# Substitutions in an antibody Fv against a plasmid maintenance system killer protein

The target is a bacterial plasmid maintenance system killer protein: MRFPGHIQRIALRKLFMLHRAKELQDLRIPPANRLEKLKGGRIGQYSIRINDQWRICFLWHDANAYDIEIVDYH

The starting Fv, numbered sequentially along each chain: VH: EVQLQQSGPVLVKPGASVKISCKASGYNITTVEMHWVRQSNGKSLEWIGRIIILIDIPSYKHNFKDKASLTVDKSSSTAYMELHSLTSEDSAVYYCARNALDYWGQGTTLTVSS VL: QAVVTQESALTTSPGETVTLTCRSSTGAITTNDHVNWVQEKPDHLFTGLIAGVNNRYPGVPARFSGSLIGDKAALTITGAQTEDEAIYFCALPHGKRLVFGGGTKLTVL

Predicted starting complex, target first:
């Protein structure tokens, strides 16, 4: 199973943002990231949007992203 | 079904390098990260590093920065760990484990002996 | 320099409830630490049990549960079974790394 090529290119850019971020709040820019603290089965995680359907979910600890997962939220 | 299949056991002399493979099936390898862990003396686990597969960026425990190289071949869904300048202290069972350690490979036994 | 500490061994009997603990030298374990619990059965068979405080992976029996107790993370087996005899590791993020505990050998007699 592969992402659509357009989604993959955006995911690459967003993952580099995660890798470079020094603080969680850096990920509020650009606003289209829609940084969100997650609930339920993903409590303790955050997400940023790739688009309306796809997100990158992750933990944030000591200036680093962990457990990074690209998730289809359709 | 998620499976991680590792390459077979390896016996080498000190100073050699080896490359251990971890082939993923049952999911898209690029959606999650891959961790590498070793087990020495039959109990203790030591984290070596992880790779964010889609962007091909590894991170290493400090003492493994010059010992290990983590790579991936996305087209074959295979992650690799190369170990360099081996000594008898590197003898261990080496594992790949995906994401939050939910699925593990079967292990690759590395024996470094003169 | 973080050290993650677990009981080295515990013994229980079938049907009993047993709790394994996991402590960090750097401070209290919280929901933001997202502790992971892993089971090792004989012949190097590793499987993930729980991610974060309490998120059981698919296929993990309901008798396994996670919690935070004081400053520690805990794995509780409610109604232990003979097949639960295994080594249990916790893992915690620290900086850019994961740190494993030393493992708890659980014997079920």
């Amino acid at each position: 199973m592969r992402f659509p090529g357009h989604i993959q290119r955006i995911a690459l850019r967003k993952l580099f943002m995660l890798h470079r971020a020094k603080e969680l709040q850096d990920l509020r820019i650009p606003p289209a990231n829609r940084l969100e603290k997650l609930k339920g089965g993903r409590i303790g995680q955050y997400s940023i949007r790739i688009n309306d359907q796809w997100r990158i979910c992750f933990l944030w600890h000591d200036a680093n992203a962990y457990d990074i997962e690209i998730v289809d939220y359709h | 079904e998620v499976q991680l299949q590792q390459s077979g056991p390896v016996l080498v002399k000190p100073g050699a390098s080896v490359k251990i493979s971890c082939k993923a099936s049952g999911y898209n390898i690029t959606t999650v990260e891959m961790h590498w862990v070793r087990q020495s003396n039959g109990k203790s686990l030591e984290w070596i590093g992880r790779i964010i597969i889609l962007i091909d960026i590894p991170s290493y425990k400090h003492n493994f920065k010059d010992k290990a190289s983590l790579t991936v071949d996305k087209s074959s869904s295979t992650a690799y760990m190369e170990l360099h300048s081996l000594t008898s202290e590197d003898s261990a069972v080496y594992y790949c484990a995906r994401n939050a350690l939910d699925y593990w490979g079967q292990g690759t036994t590395l024996t470094v002996s003169s | 320099q973080a050290v993650v500490t677990q009981e080295s061994a515990l013994t229980t009997s079938p049907g009993e409830t047993v709790t394994l603990t996991c402590r960090s030298s750097t401070g209290a374990i919280t929901t933001n630490d997202h502790v992971n619990w892993v089971q090792e059965k004989p012949d190097h068979l590793f499987t993930g049990l729980i991610a974060g405080v309490n998120n059981r992976y698919p296929g993990v029996p309901a008798r396994f549960s996670g919690s935070l107790i004081g400053d520690k993370a805990a794995l509780t087996i409610t109604g232990a079974q003979t097949e639960d005899e295994a080594i249990y590791f916790c893992a915690l993020p620290h900086g850019k790394r994961l740190v494993f505990g030393g493992g708890t050998k659980l014997t079920v007699l």

All structures and changes in binding described here come from computation, not measurement.

## VL H34I

This substitution is predicted to be beneficial. VL His34 rests against target Leu59, and isoleucine keeps that contact while also reaching Tyr66. An aliphatic side chain probably suits these hydrophobic neighbours better than a polar imidazole. Although VH Glu33 loosens its hold on target Asp67 and Ile68, the variant becomes the parent.

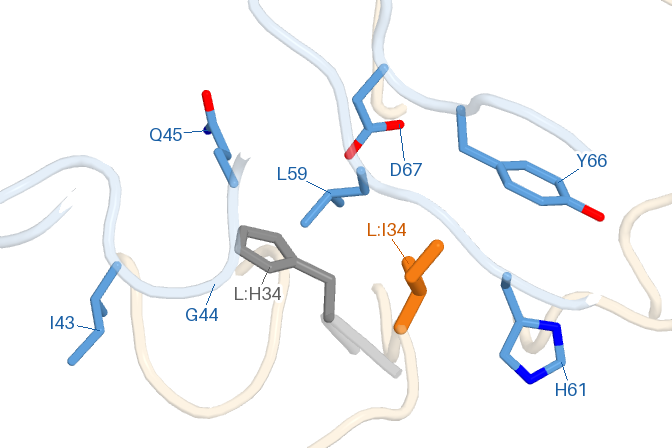
VL H34I, with the old side chain gray, the new one orange and target residues, including Leu59, His61 and Tyr66, blue. The close-ups each come from a single predicted structure, whose polar contacts are dashed; only those that persist from model to model count as bonds in the text.

## VH N28T + VH L54F + VL N32D + VL L98F

Predicted affinity falls sharply, and the parent stays. VH Asn28 packs against target Met1 and hydrogen-bonds to its backbone, whereas threonine finds no stable partner. VH Phe54 keeps the leucine's contacts along the target helix from Gln8 to Leu15 and adds Phe3 and Ile70, but VH Ile52 loses target Leu15. The VL substitutions leave their contacts as they were. The lost hydrogen bond or crowding by VH Phe54 could be responsible, though neither is isolated.

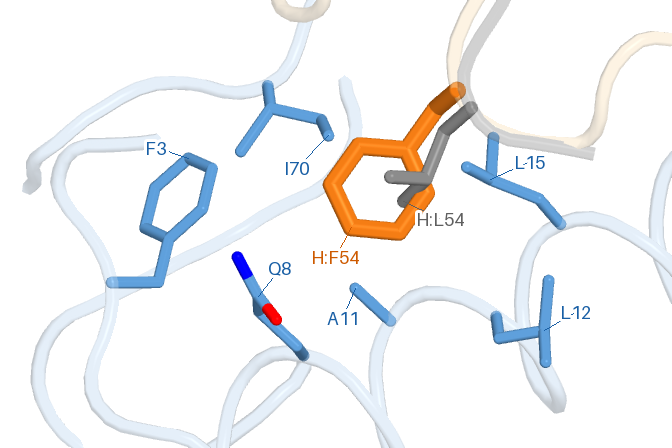
VH L54F among target Phe3, Gln8, Ala11, Leu12, Leu15 and Ile70.

## VH I57L

The variant is a far poorer predicted binder and is dropped. VH Ile57, in CDR-H2, lies against Phe16 and His19 of the target helix, while leucine retains only His19. The two side chains are isomers, so shape is the likely issue: branching at the beta carbon may be what places isoleucine against the phenyl ring.

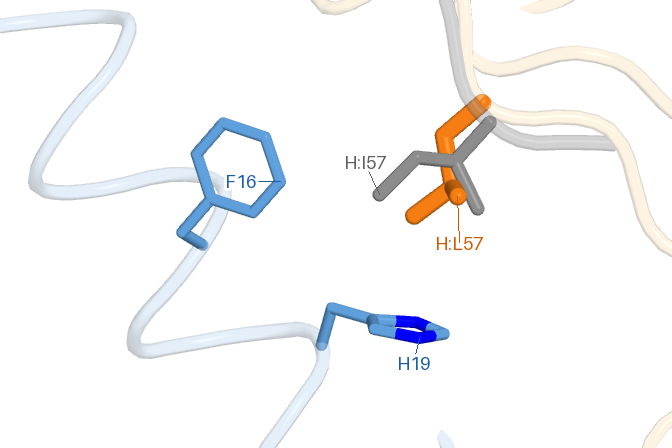
VH I57L beside target Phe16 and His19.

## VH T31M

Methionine at this CDR-H1 position is predicted to boost binding. VH Thr31 contacts target Phe3 and Ile70 and forms a main-chain hydrogen bond with the latter. Methionine preserves all of this and extends to target Trp54, suggesting that its long, flexible side chain fills the hydrophobic site more completely. VH Leu54 loses touch with target Gln8, but the substitution is carried forward.

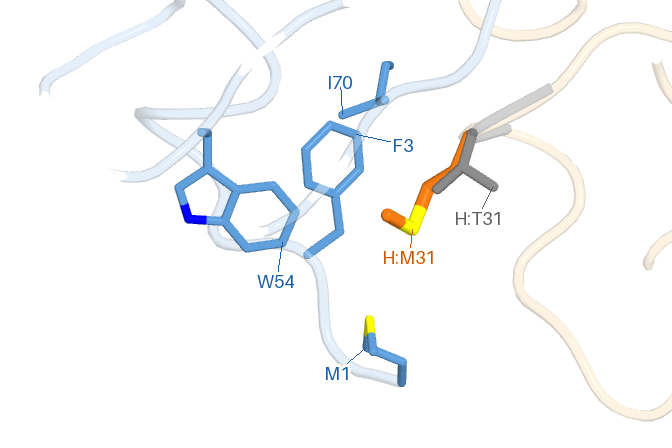
VH T31M with target Met1, Phe3, Trp54 and Ile70.

## VL R97H

This change is predicted to be neutral and is not kept. VL Arg97, in CDR-L3, only grazes target Tyr66, whereas histidine hydrogen-bonds to it through the binder's backbone. Elsewhere, new contacts form with target Ile43, Gly44 and Asp67, while VL Asp33 loses its bond to target His61 and VL Ile34 leaves Leu59 and Tyr66. The gains and losses may simply cancel.

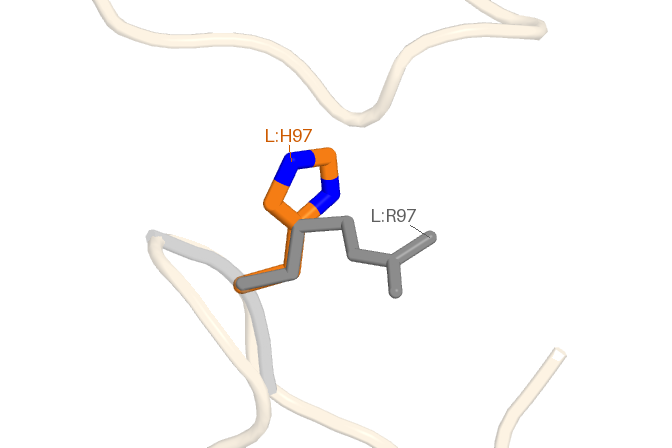
VL R97H, with no target residue near enough to draw.

## VL R97A

Predicted affinity holds about level, so the parent is unchanged. Alanine brushes target Tyr66 as lightly as arginine does, and VL Ile34 slips off that ring at no evident cost. The arginine side chain appears to contribute little.

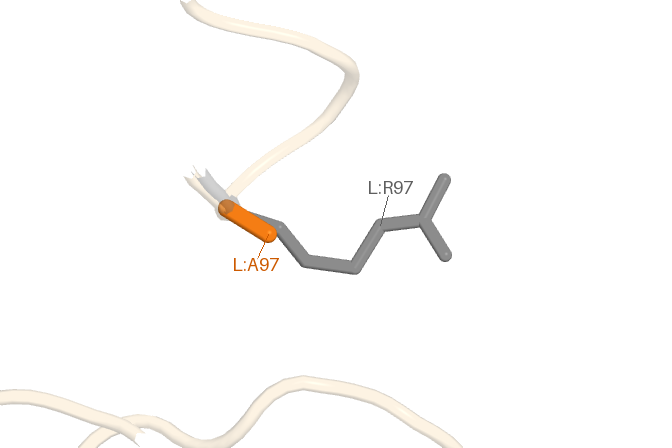
VL R97A, with no target residue within drawing distance.

## VH L54K

Lysine here is predicted to be strongly deleterious. VH Leu54 sits among target Phe3, Ala11, Leu12 and Leu15. Lysine gains Ile70 and a hydrogen bond to Gln8 but gives up Ala11 and Leu12, and other binder residues lose packing against target Leu15 and Tyr66. The hydrogen bond probably cannot repay the cost of putting a charge in such nonpolar surroundings. Leucine stays.

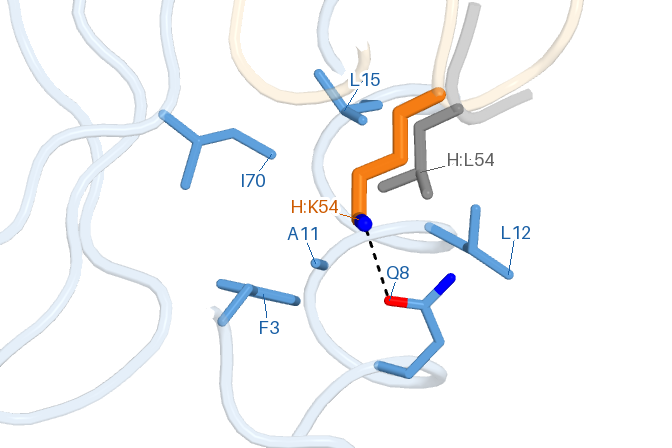
VH L54K surrounded by target Phe3, Gln8, Ala11, Leu12, Leu15 and Ile70.

## VH V32Y + VL P93A

Predicted affinity rises, and both substitutions enter the parent. VH Val32 can only lean on target Glu69, whereas tyrosine also hydrogen-bonds to it, a natural pairing for a carboxylate. VL Ala93 keeps the proline's contact with target Tyr66 but loses His61. VH Glu33 and Ala100 gain contacts around target Asp67, while VH Arg50 loses a bond to target Asn64. The tyrosine is an appealing explanation, but its effect cannot be separated from the alanine's.

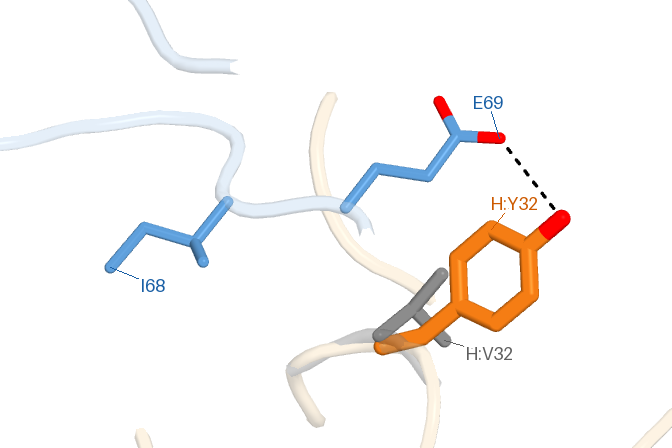
VH V32Y next to target Ile68 and Glu69.

## VL G95N

The variant is neither a better nor a poorer predicted binder, and glycine is retained. Both residues merely skim target Tyr66, and the added amide finds no partner on the target.

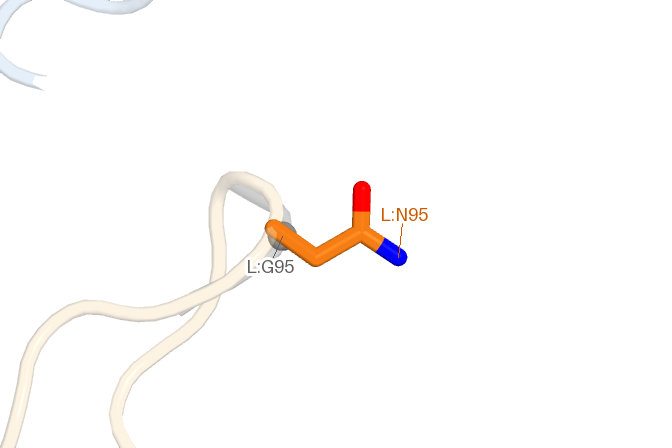
VL G95N, with no target residue close enough to show.

## VH M31L + VH L54V + VL K96A + VL R97I

Together these are predicted to diminish binding greatly, and none is kept. VH Leu31 falls short of target Trp54. VH Val54 keeps Phe3 and gains Ile70 but withdraws from Ala11, Leu12 and Leu15, while VH Ile55 and Ile57 also shed helix contacts. VL Ala96 retains its backbone bond to target Tyr66 but lacks the lysine's packing against Ala63 and Asn64, and VL residue 97 remains peripheral. The loss plausibly reflects several side chains being shortened at once.

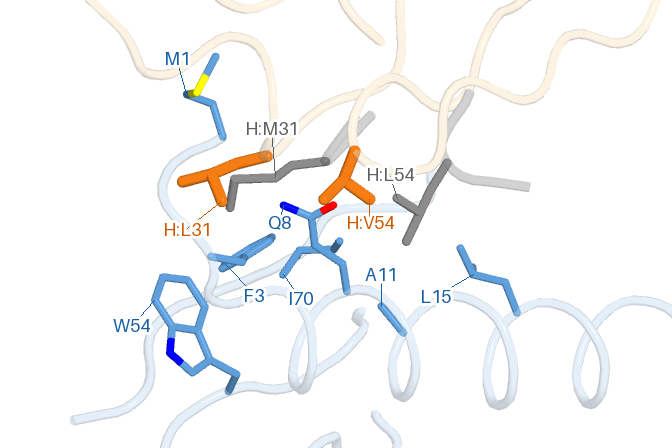
VH M31L + VH L54V with target residues including Phe3, Ala11, Leu15, Trp54 and Ile70.

## VH N28I + VH N99T + VL N54F + VL L98W

This combination gives a better predicted binder and becomes the parent. VH Asn28 at this stage contacts only target Phe3, whereas isoleucine covers Met1, Arg2 and Phe3. VH Thr99 preserves the asparagine's contact with target Asp67 and its bond to the Ile68 backbone, and adds packing against Ile68. VL Phe54 reaches target Ile43, where asparagine had no lasting contact, and VL Trp98 takes over from leucine against target Tyr66.

Nearby, VL Asn36 gains a hydrogen bond to target Asp67 as VH Glu33 loses one. Broader nonpolar coverage probably helps, although no single substitution can take the credit.

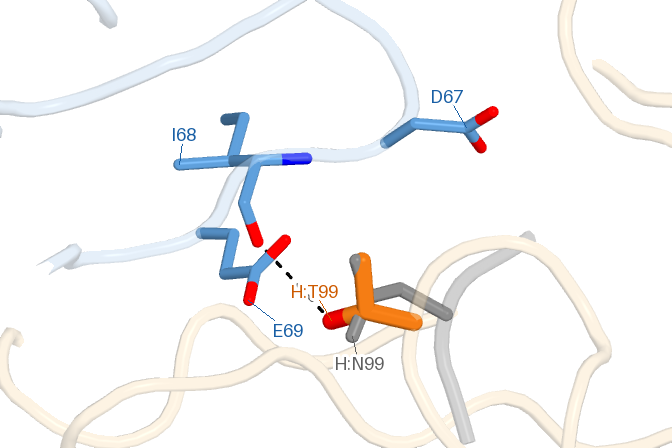
VH N99T alongside target Asp67, Ile68 and Glu69.

## VH L54S

Predicted affinity drops steeply, so the parent stands. Where leucine nestles among target Phe3, Ala11, Leu12 and Leu15, serine hardly reaches the last two. VH Thr30 and Ile52 also lose target Phe3 and Leu15, respectively. A small polar residue presumably leaves this hydrophobic site underfilled.

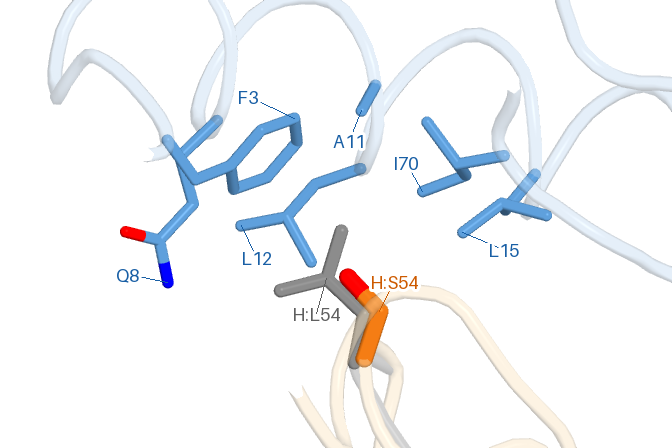
VH L54S facing target Phe3, Gln8, Ala11, Leu12, Leu15 and Ile70.

## VH I57Y + VL I34P

The pair is predicted to be deleterious and is set aside. VH Tyr57 hydrogen-bonds to target His19 but, like leucine earlier, loses Phe16, which again suggests that this contact matters. VL Pro34 keeps the isoleucine's contacts with target Leu59, His61 and Tyr66, though proline could strain the loop. Hydrogen bonds from VH Arg50 and Ala100 to the target also disappear, so the cause is uncertain.

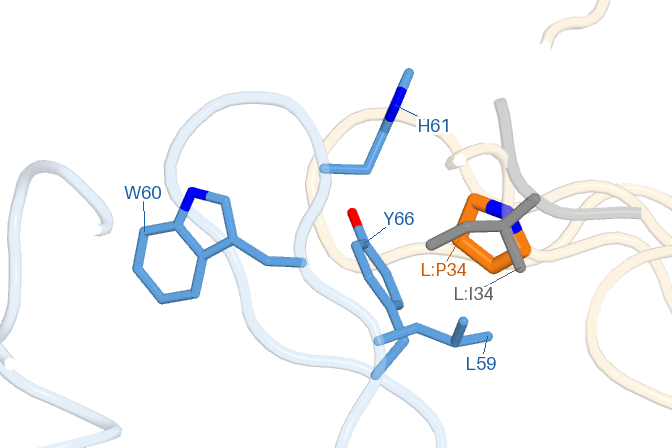
VL I34P with target Leu59, Trp60, His61 and Tyr66.

## VH Y32G + VH L54W + VH A100G + VL D33Q

This variant is a much poorer predicted binder and is discarded. The glycines give up the packing and hydrogen bonds that VH Tyr32 makes with target Glu69 and VH Ala100 with target Asp67. VL Gln33 touches target His61 without the aspartate's hydrogen bond. VH Trp54 keeps the leucine's contacts and bonds to the target Gln8 backbone, yet VH Ile52 again loses Leu15. The missing polar contacts, looser loops and the indole's bulk may all contribute.

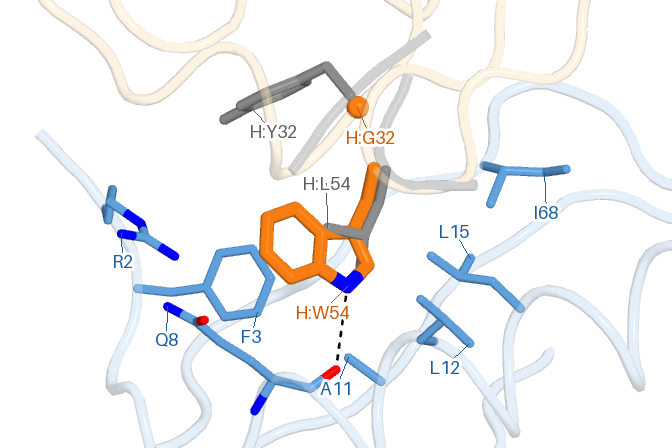
VH L54W + VH Y32G with target residues including Phe3, Gln8, Leu12, Leu15 and Ile68.

## VL N32Y

Predicted binding is essentially unchanged, and the substitution is not adopted. Asparagine and tyrosine both make only glancing contact with target Trp60 and His61, so the ring apparently has little to work with at this edge of the interface.

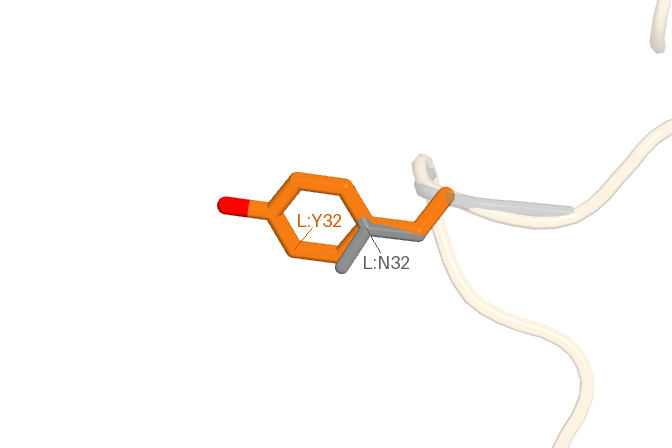
VL N32Y, with no target residue near enough to appear.

## The resulting design and what the predictions favor

The best design carries VH N28I + T31M + V32Y + N99T and VL H34I + N54F + P93A + L98W. It is a far better predicted binder than the starting Fv, and its interface is modelled with confidence.

Its sequence is: VH: EVQLQQSGPVLVKPGASVKISCKASGYIITMYEMHWVRQSNGKSLEWIGRIIILIDIPSYKHNFKDKASLTVDKSSSTAYMELHSLTSEDSAVYYCARTALDYWGQGTTLTVSS VL: QAVVTQESALTTSPGETVTLTCRSSTGAITTNDIVNWVQEKPDHLFTGLIAGVFNRYPGVPARFSGSLIGDKAALTITGAQTEDEAIYFCALAHGKRWVFGGGTKLTVL

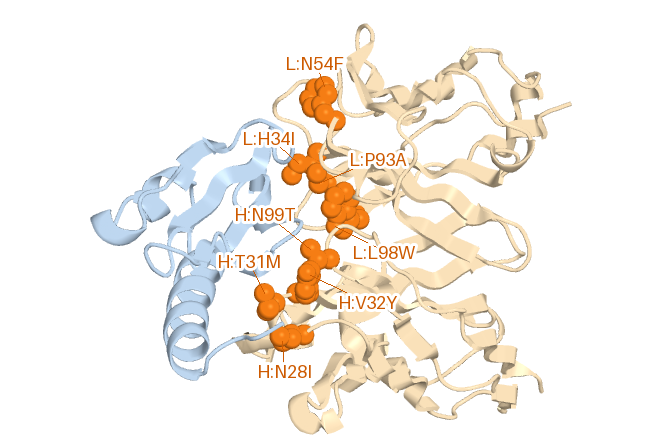
The final complex, with the target pale blue, the binder pale orange and side chains that differ from the start as orange spheres.

The predictions favor closely fitted aliphatic side chains where CDR-H2, through VH Ile52, Leu54, Ile55 and Ile57, meets the target helix. At VH 54, lysine or serine alone sharply lowers predicted affinity. Variants with valine, phenylalanine or tryptophan also fare badly, although each carries other substitutions. At VH 57, isoleucine reaches both target Phe16 and His19, and even leucine is a poor replacement.

Elsewhere they favor wider hydrophobic contact, most clearly methionine at VH 31 against target Phe3, Trp54 and Ile70, and isoleucine at VL 34 against target Leu59 and Tyr66. VH Ile28 and VL Phe54, Ala93 and Trp98 are supported only in combination. So are VH Tyr32 and Thr99, which pair packing with hydrogen bonds along target Asp67 to Glu69. VL 32, 95 and 97 tolerate the substitutions tried but gain nothing from them. The changes to avoid are charged or small polar residues at VH 54, reshaping at VH 57 and, more tentatively, glycines that sacrifice contact with the target's acidic stretch.